The target is a phage ABA sandwich domain-containing protein from Burkholderiales, possibly a single domain of it.

Target sequence: MSAPTDRELLELAAKAVGIVGEYRTAHQAYGDQFVDGIDTGARFWWNPLADVGDRYRLAQTLGMNIDFADCFVWKRTPTGVIQEFWGADYAGDDDAHAIVRLAAEIGLTQ

Starting antibody Fv, numbered sequentially along each chain: VH: QVQLVQSGAEVKKPGASVKVSCKASGYTFIYFVMHWVRQAPGQGLEWIGKIYPVFSEAHFNQKFEDRATLTVDRSTSTVYMELSSLRSEDTAVYYCAKPDLRILAYWGQGTTVTVSS VL: DIQMTQSPSSLSASVGDRVTITCRTSGNIRNYLAWYQQKPGKAPKLLIYNADTLEDAVPSRFSGSGSGTDYTLTISSLQPEDFATYYCQHYGSSRPTFGGGTKVEIK

Predicted complex (target, then binder):
């Protein structure tokens, strides 16, 4: 696919872990820590690009190997193939981009 | 039996563009970053950039950022490197390389690009 | 970007000699370092990765050592097929860089 948007990444990452919900954009009228994400019915929308808890659970559920010193993530598929991403290749939080992109790749190839 | 097979030699005039292909086989193409490295005559190796084939996301050495383009054709497991506004100092052998857990273990045979008037 | 300084730039040696090549880095790369051999007209060939681990089918006369910012490739007893150019390369970050190379020539 073409270079994905944050929405596309979140939808694919949600698919990888079986999370169900619609993508929603944040509203400035609320004033709190309200970010875009997958509306699962929870108080805050699911967004592992923004929320460390969502991110940790995503990585744990998918069994990712994480080198936090280098922001490098990888996983071996059941067929033995290595999938890998460098967080430093992306702007923003290096952990977030590496973890979410690996999850999105898994969701895309399911 | 990873194989990276590159397109043939190119001769170009200054100001032109060149597009080099790298066809991959023996592994799951979309899972691995493809790197591009060049080597001018009698010189060392210089990293140009890389592309994540799954998302068509390319990243470049700042030196090449405004002249280089990386694209993929997933149906043929092929990466393309295009360098525009060629100069004589772009004369080099261009290599594609595939990592194995971040280590560049597999290299294409190289493509000679000659830029001359 | 991490700078790689490789020395010497060239050396002359005889078959059977012990050869040592050094690579210094501008920042700590935590042993994420590879050594390559390149013969004229050929692509680089991986010899050593993670500073000290031999790639499959690489002769045991090749060895790597070092840590932090200082790394060494050693050929314990130079053979005729070892006359080539050698490069270090780091992968301690998402943007790899290469050393300037060391040309090993027959004396």
């Amino acid at each position: 696919m073409s270079a994905p948007t944050d929405r596309e990444l979140l939808e694919l990452a949600a698919k990888a872990v079986g999370i169900v919900g619609e993508y929603r954009t944040a509203h400035q009228a609320y004033g709190d820590q309200f970010v875009d994400g997958i509306d699962t019915g929870a108080r805050f929308w699911w967004n592992p690009l923004a929320d460390v808890g969502d991110r940790y659970r995503l990585a744990q559920t998918l069994g990712m190997n994480i080198d936090f010193a280098d922001c490098f993530v990888w996983k071996r598929t059941p067929t033995g193939v290595i999938q890998e991403f460098w967080g430093a290749d992306y702007a923003g939080d290096d952990d977030a981009h590496a973890i979410v992109r690996l999850a999105a790749e898994i969701g895309l190839t399911q | 039996q990873v194989q990276l097979v590159q397109s043939g030699a190119e001769v170009k005039k200054p100001g032109a563009s060149v597009k080099v292909s790298c066809k991959a086989s023996g592994y799951t193409f979309i899972y691995f970053v493809m790197h591009w490295v060049r080597q001018a005559p009698g010189q060392g190796l210089e990293w140009i950039g890389k592309i994540y084939p799954v998302f068509s996301e390319a990243h470049f050495n700042q030196k090449f950022e405004d002249r280089a383009t990386l694209t993929v054709d997933r149906s043929t497991s092929t990466v393309y490197m295009e360098l525009s506004s060629l100069r004589s100092e772009d004369t080099a052998v261009y290599y594609c390389a595939k990592p194995d857990l971040r280590i560049l273990a597999y290299w294409g045979q190289g493509t000679t690009v000659t830029v001359s008037s | 970007d991490i700078q790689m300084t490789q020395s010497p730039s060239s050396l002359s040696a005889s078959v059977g000699d012990r050869v040592t090549i050094t690579c210094r880095t501008s920042g700590n790369i935590r042993n994420y370092l590879a050594w390559y051999q390149q013969k004229p007209g050929k692509a680089p060939k991986l010899l050593i990765y993670n500073a000290d681990t031999l790639e499959d089918a690489v002769p045991s006369r090749f060895s790597g050592s070092g840590s932090g910012t200082d790394y060494t490739l050693t050929i314990s007893s130079l053979q005729p097929e070892d006359f080539a150019t050698y490069y270090c390369q780091h992968y301690g970050s998402s943007r790899p860089t290469f050393g300037g190379g060391t040309k090993v020539e027959i004396k």

All structures and binding outcomes here are computed predictions, with no affinity measurements behind them.

## Round 1

Q: What happens with heavy-chain Y to H at position 31, S to I at 56, P to L at 99 and L to K at 101?

A: The variant underperforms the starting design in silico. Heavy-chain H31 adds hydrogen bonds to target Q83 and E105, but position 101, in CDR-H3, loses its packing against target F72 and W74. Lysine brings a positive charge to this hydrophobic patch, near target R76, which may outweigh the new bonds.

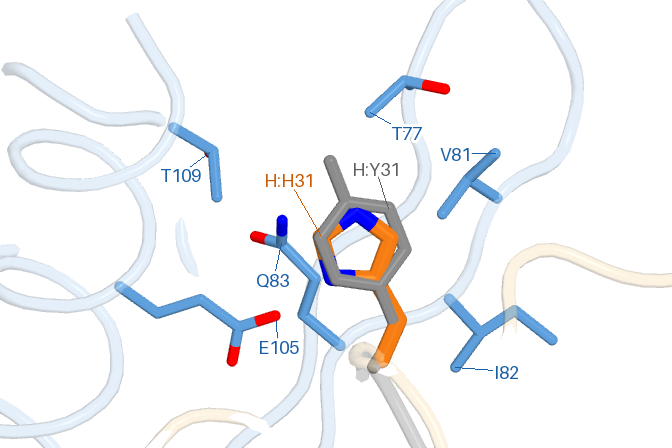
Heavy-chain Y to H at position 31 near target V81, Q83 and E105, with the old side chain gray, the new one orange and target residues blue. The close-ups each come from a single predicted structure, whose polar contacts are dashed; the text goes by what most predictions agree on, which may be fewer bonds.

## Round 2

Q: What about heavy-chain D to Q at position 100 and R to Q at 102, both in CDR-H3?

A: The predicted loss is large, and no reliable complex emerges. In the starting design, heavy-chain D100 has no lasting target contact, whereas R102 forms salt bridges with target D67 and D70 and lies against F72 and W86. Neutral glutamine cannot replace that charge, the likelier cause.

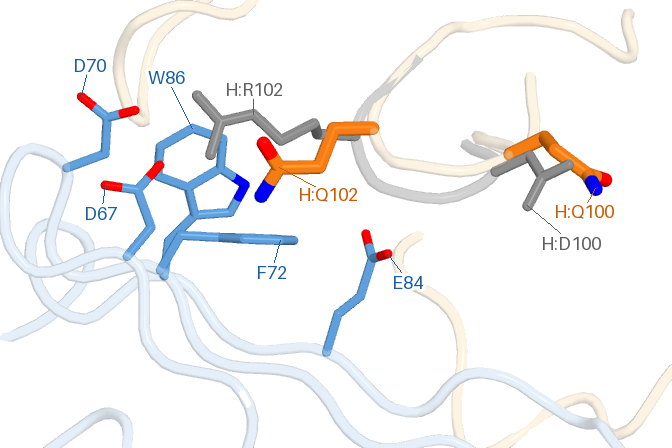
Heavy-chain Q100 and Q102, overlaid on the earlier pose near target D67, D70 and W86.

## Round 3

Q: Suppose the heavy chain takes Y to F at position 31 and R to T at 102?

A: Binding is predicted to weaken sharply, again without a dependable pose. Phenylalanine keeps the ring that rested on target V81, Q83 and E105, so suspicion falls on threonine, which lacks arginine's reach and charge.

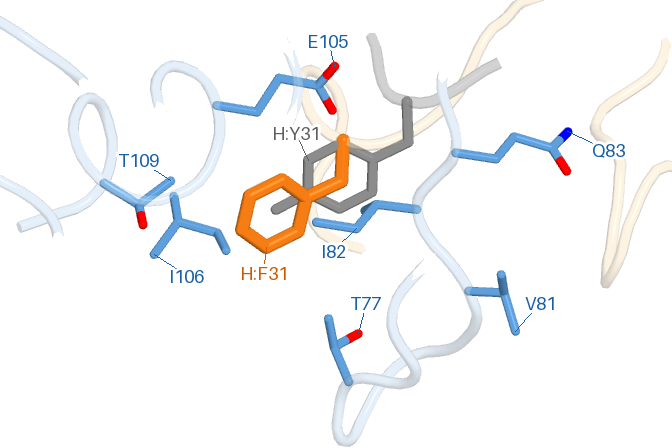
Heavy-chain Y to F at position 31 beside target V81, Q83 and E105.

## Round 4

Q: How does the design fare with heavy-chain Y to H at position 31, S to G at 56 and P to S at 99, plus light-chain Y to K at 32?

A: This is a predicted gain, and all four mutations enter the current lead. Heavy-chain H31 keeps tyrosine's packing, reaches target T109 and hydrogen-bonds to E105. Heavy-chain S99 hydrogen-bonds to target E84, which proline only grazed, although light-chain position 32 loses its bond to target D67. Polar partners for the glutamates plausibly help, but no mutation is isolated.

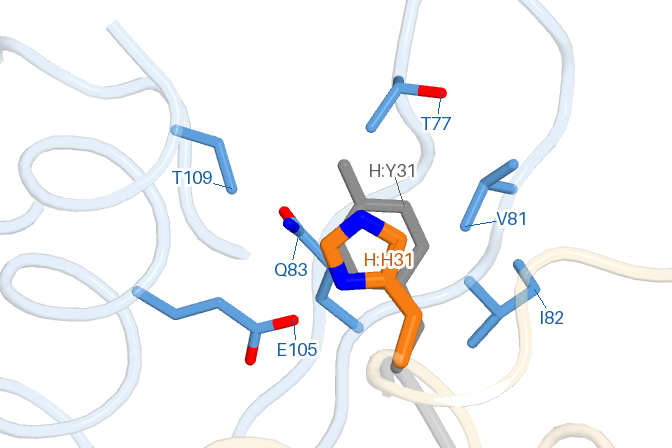
Heavy-chain Y to H at position 31 among target Q83, E105 and T109.

## Round 5

Q: What follows from heavy-chain Y to L at position 52, V to L at 54 and R to S at 102, with light-chain S to D at 93?

A: The predicted effect is negative. Heavy-chain L52 still touches target F85 but loses tyrosine's hydrogen bonds to D89 and the W86 backbone. Heavy-chain S102 bonds to target E84 but gives up arginine's salt bridges. New ones, from heavy-chain D100 to target R76 and light-chain K32 to target D67, apparently cannot compensate.

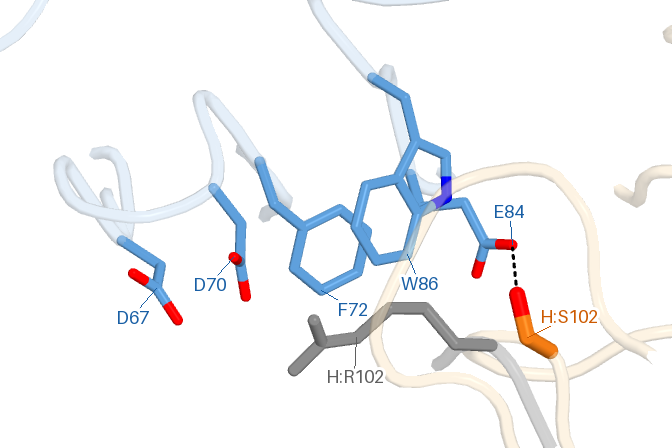
Heavy-chain R to S at position 102 near target D67, D70 and E84.

## Round 6

Q: What does heavy-chain F to I at position 55, in CDR-H2, do alone?

A: It is predicted to be very harmful. Phenylalanine nestles among target M1, P4, F85, R101 and A104, with a backbone hydrogen bond to A3. Of these, isoleucine keeps only P4 and F85. This pocket seems to need a broad ring as well as hydrophobicity.

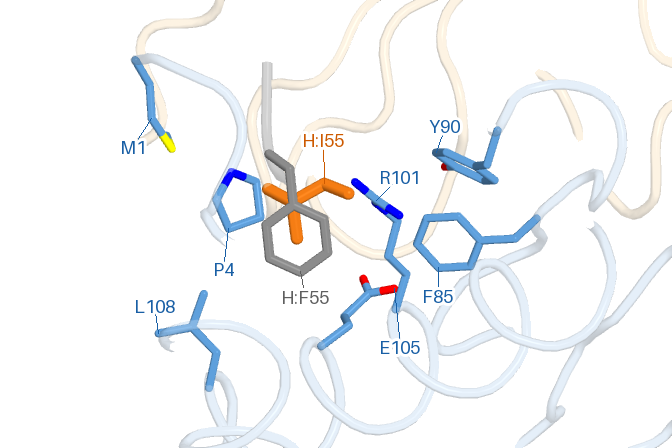
Heavy-chain F to I at position 55 among target P4, F85 and R101.

## Round 7

Q: And heavy-chain Y to R at position 52, with light-chain Y to T at 91?

A: The pair badly underperforms in silico. Heavy-chain R52 abandons target F85, W86 and D89 for a salt bridge with E105, while heavy-chain H31 loses its hold on that glutamate. The new charge may simply displace a useful partner. Light-chain position 91 loses only a faint touch on target W86.

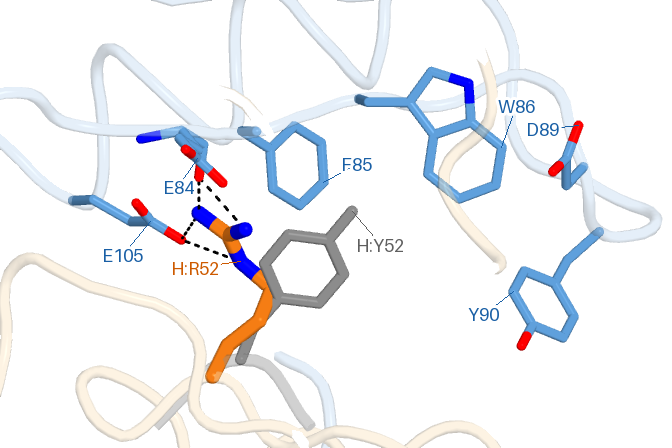
Heavy-chain Y to R at position 52 near target F85, D89 and E105.

## Round 8

Q: What comes of heavy-chain H to Y at position 31 and E to D at 57?

A: The result is a predicted loss. Heavy-chain Y31 packs like histidine but lacks its hydrogen bond to target E105. Heavy-chain D57 still bonds to target Y90 but, being shorter than glutamate, loses the salt bridge with R101. Either could matter.

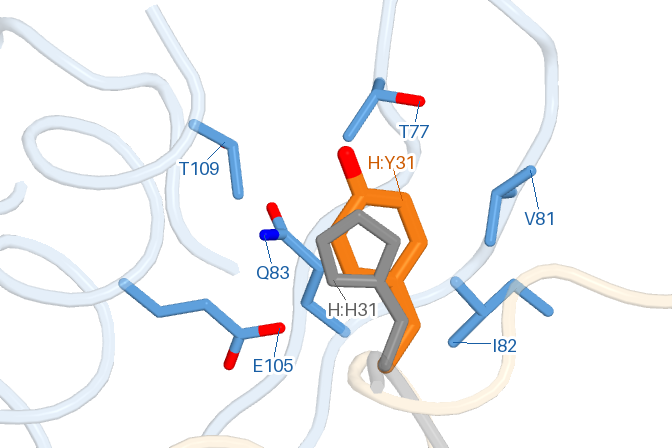
Heavy-chain H to Y at position 31 beside target Q83 and E105.

## Round 9

Q: How about heavy-chain I to V at position 30 and Y to F at 52, with light-chain R to K at 30 and S to T at 94?

A: The predicted effect is strongly negative, with no trustworthy pose. Heavy-chain F52 lacks the hydroxyl suited to bonding with target D89, and the light-chain mutations alter residues that met target D70 and W86. Although each swap is conservative, together they fare poorly, and the cause remains unclear.

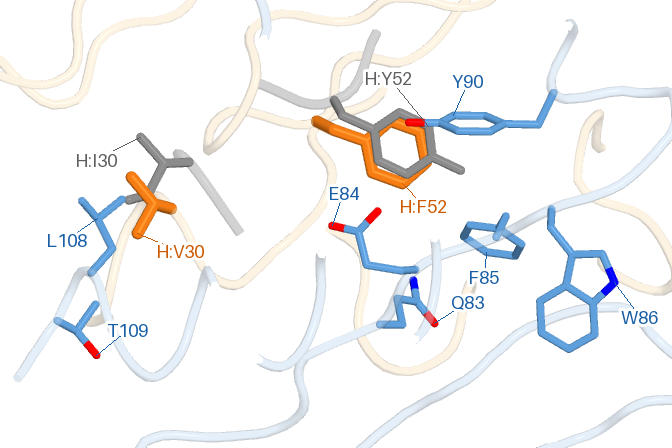
Heavy-chain F52 and V30 with target F85, W86 and T109.

## Round 10

Q: What is the effect of heavy-chain V to H at position 54?

A: A large loss is predicted. Histidine keeps valine's contact with target E105 and adds L108, but heavy-chain H31 loses E105 and heavy-chain F55 loses target F85. The extra bulk appears to unsettle its neighbours.

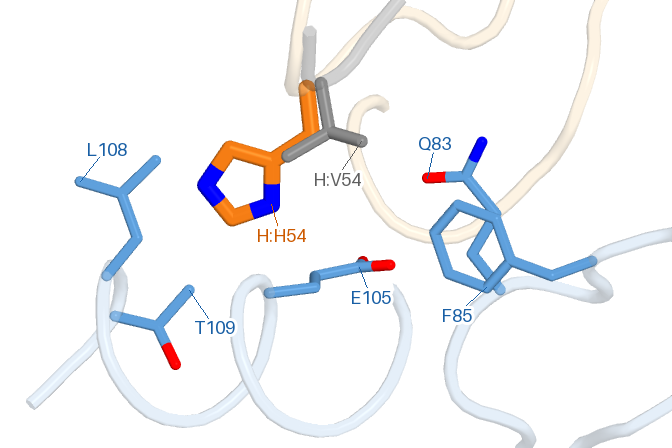
Heavy-chain V to H at position 54 near target E105 and L108.

## Round 11

Q: Where do heavy-chain F to L at position 32 and Y to D at 52, plus light-chain Y to L at 91 and G to T at 92, leave us?

A: Together they are predicted to be harmless, roughly matching the current lead, which stays. Heavy-chain L32 leaves target V81 and I82, while heavy-chain D52 loses tyrosine's hydrogen bonds and approaches the like-charged target E105. New packing, including light-chain T92 on target D70, may compensate, but the contacts do not readily explain the tie.

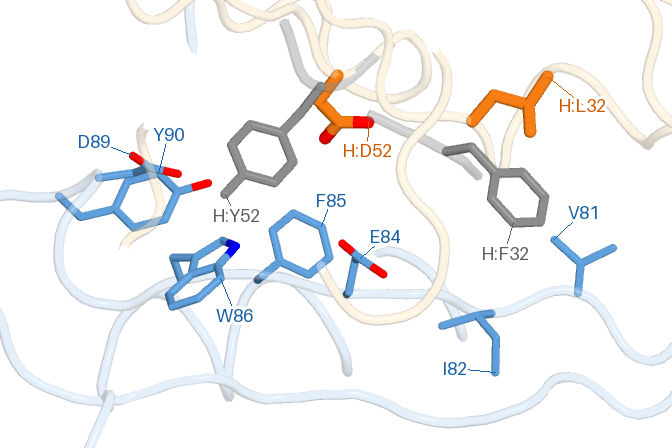
Heavy-chain D52 and L32 near target V81, I82, F85 and D89.

## Round 12

Q: Suppose the heavy chain takes Y to T at position 52, V to F at 54, F to V at 55 and S to D at 99?

A: These are predicted to weaken binding greatly, and the pose moves. Heavy-chain F54 picks up target P4 and A104, but heavy-chain V55 keeps only target P4 and R101. Heavy-chain T52 loses tyrosine's bonds, and D99 switches from target E84 to Q83. Moving the ring one position along apparently cannot preserve the fit.

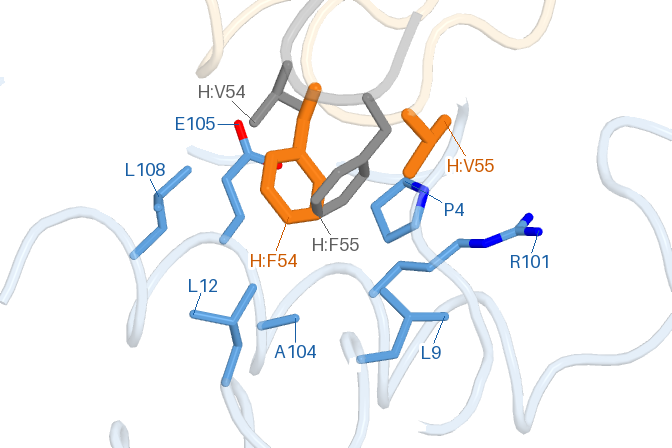
Heavy-chain V55 and F54 among target P4, R101, A104 and L108.

## Round 13

Q: How does heavy-chain V to L at position 54 behave by itself?

A: It underperforms in silico. Leucine adds target L108 to valine's E105 contact, but heavy-chain F55 loses target F85, R101 and A104. As with histidine, a larger residue seems to cost its neighbour more than it earns.

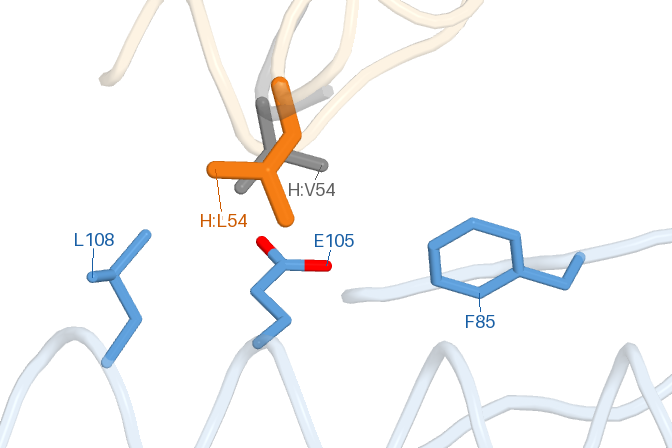
Heavy-chain V to L at position 54 near target F85, E105 and L108.

## Round 14

Q: What about heavy-chain V to I at position 33, in CDR-H1?

A: This mutation is predicted to be helpful and joins the current lead. Both residues rest on target E84, and heavy-chain R102 now also packs against target D70. The extra carbon may fill space better, though the contacts change little.

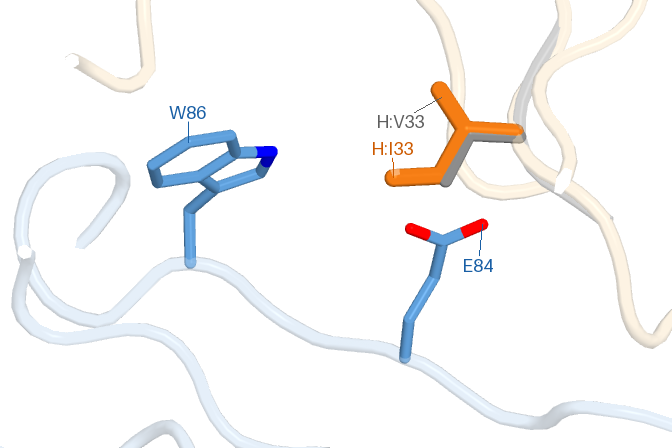
Heavy-chain V to I at position 33 beside target E84 and W86.

## Round 15

Q: What happens with heavy-chain I to V at position 33 and V to A at 54, plus light-chain R to Y at 30 and Y to W at 91?

A: The predicted loss is steep, and the binder cannot be placed reliably. The set undoes the previous gain, trims the side chain against target E105 and removes the charge that paired light-chain R30 with target D70. Their shares cannot be separated.

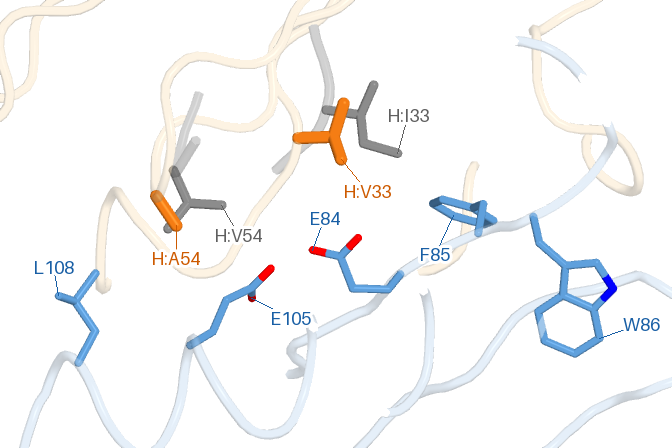
Heavy-chain A54 and V33 near target E84 and E105.

## Round 16

Q: And heavy-chain I to F at position 30, H to N at 31, D to K at 100 and R to Y at 102?

A: The variant underperforms severely in silico, leaving no credible pose. Heavy-chain H31 had bonded to target Q83 and E105, and heavy-chain R102 to target D67 and D70. Losing arginine is again a plausible cause, though never tested alone.

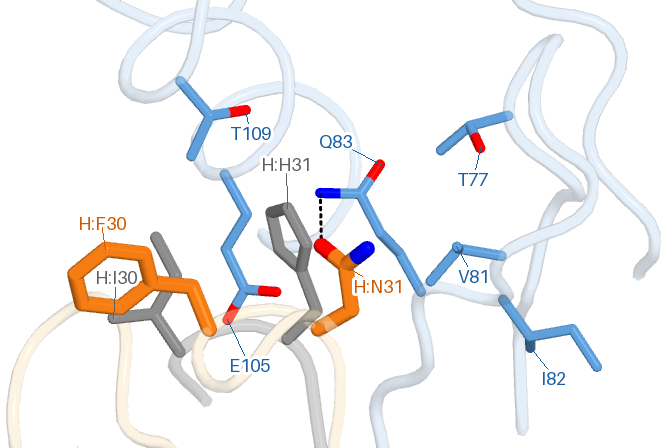
Heavy-chain N31 and F30 near target Q83, E105 and T109.

## Round 17

Q: What results from heavy-chain F to P at position 32 and G to S at 56?

A: The pair is predicted to strengthen binding, and both mutations are kept. Heavy-chain P32 retains target V81 but loses I82, and S56, like glycine, only brushes target M1. Heavy-chain V54 gains a backbone hydrogen bond to target M1. Proline may stiffen CDR-H1 usefully, but the credit is uncertain.

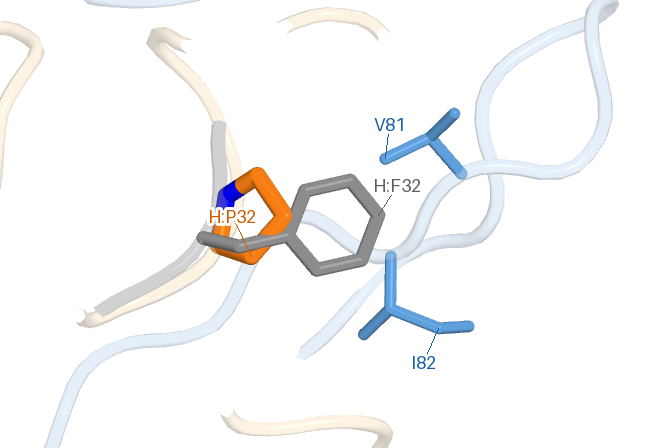
Heavy-chain F to P at position 32 beside target V81 and I82.

## What this target wants

The best design, from round 17, far outperforms the start in silico: VH: QVQLVQSGAEVKKPGASVKVSCKASGYTFIHPIMHWVRQAPGQGLEWIGKIYPVFSEAHFNQKFEDRATLTVDRSTSTVYMELSSLRSEDTAVYYCAKSDLRILAYWGQGTTVTVSS VL: DIQMTQSPSSLSASVGDRVTITCRTSGNIRNKLAWYQQKPGKAPKLLIYNADTLEDAVPSRFSGSGSGTDYTLTISSLQPEDFATYYCQHYGSSRPTFGGGTKVEIK

It differs from the start at heavy-chain H31, P32, I33 and S99 and light-chain K32.

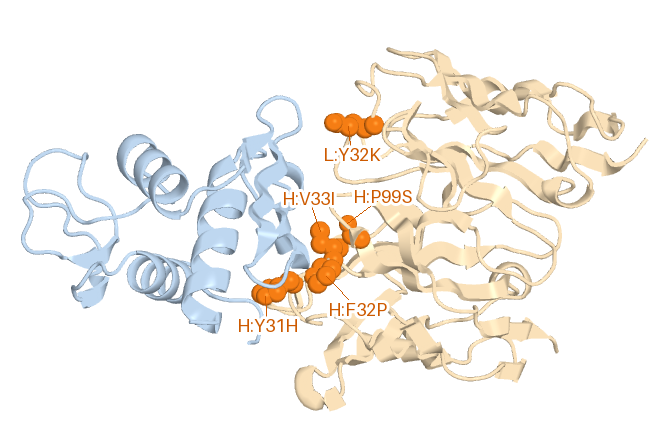
The final complex, target pale blue and binder pale orange, with side chains changed from the start as orange spheres.

The predictions favor an aromatic heavy-chain F55 in the pocket around target P4, F85 and R101, with a compact V54 beside it. In CDR-H3, they favor hydrophobic L101 against target F72 and W74, and a long, positive R102 reaching target D67 and D70.

Heavy-chain I33 helps on its own against target E84. With less direct evidence, the models favor heavy-chain hydrogen-bonding residues H31 for target E105, S99 for E84 and Y52 for D89, although one variant tolerates losing that tyrosine. Salt bridges from heavy-chain E57 to target R101, heavy-chain K50 to target D89 and light-chain R30 to target D70 also support the modelled interface.

The predictions argue against enlarging heavy-chain position 54 or removing the ring at 55 and, more tentatively, against adding positive charge at 52 or 101 or removing it at 102.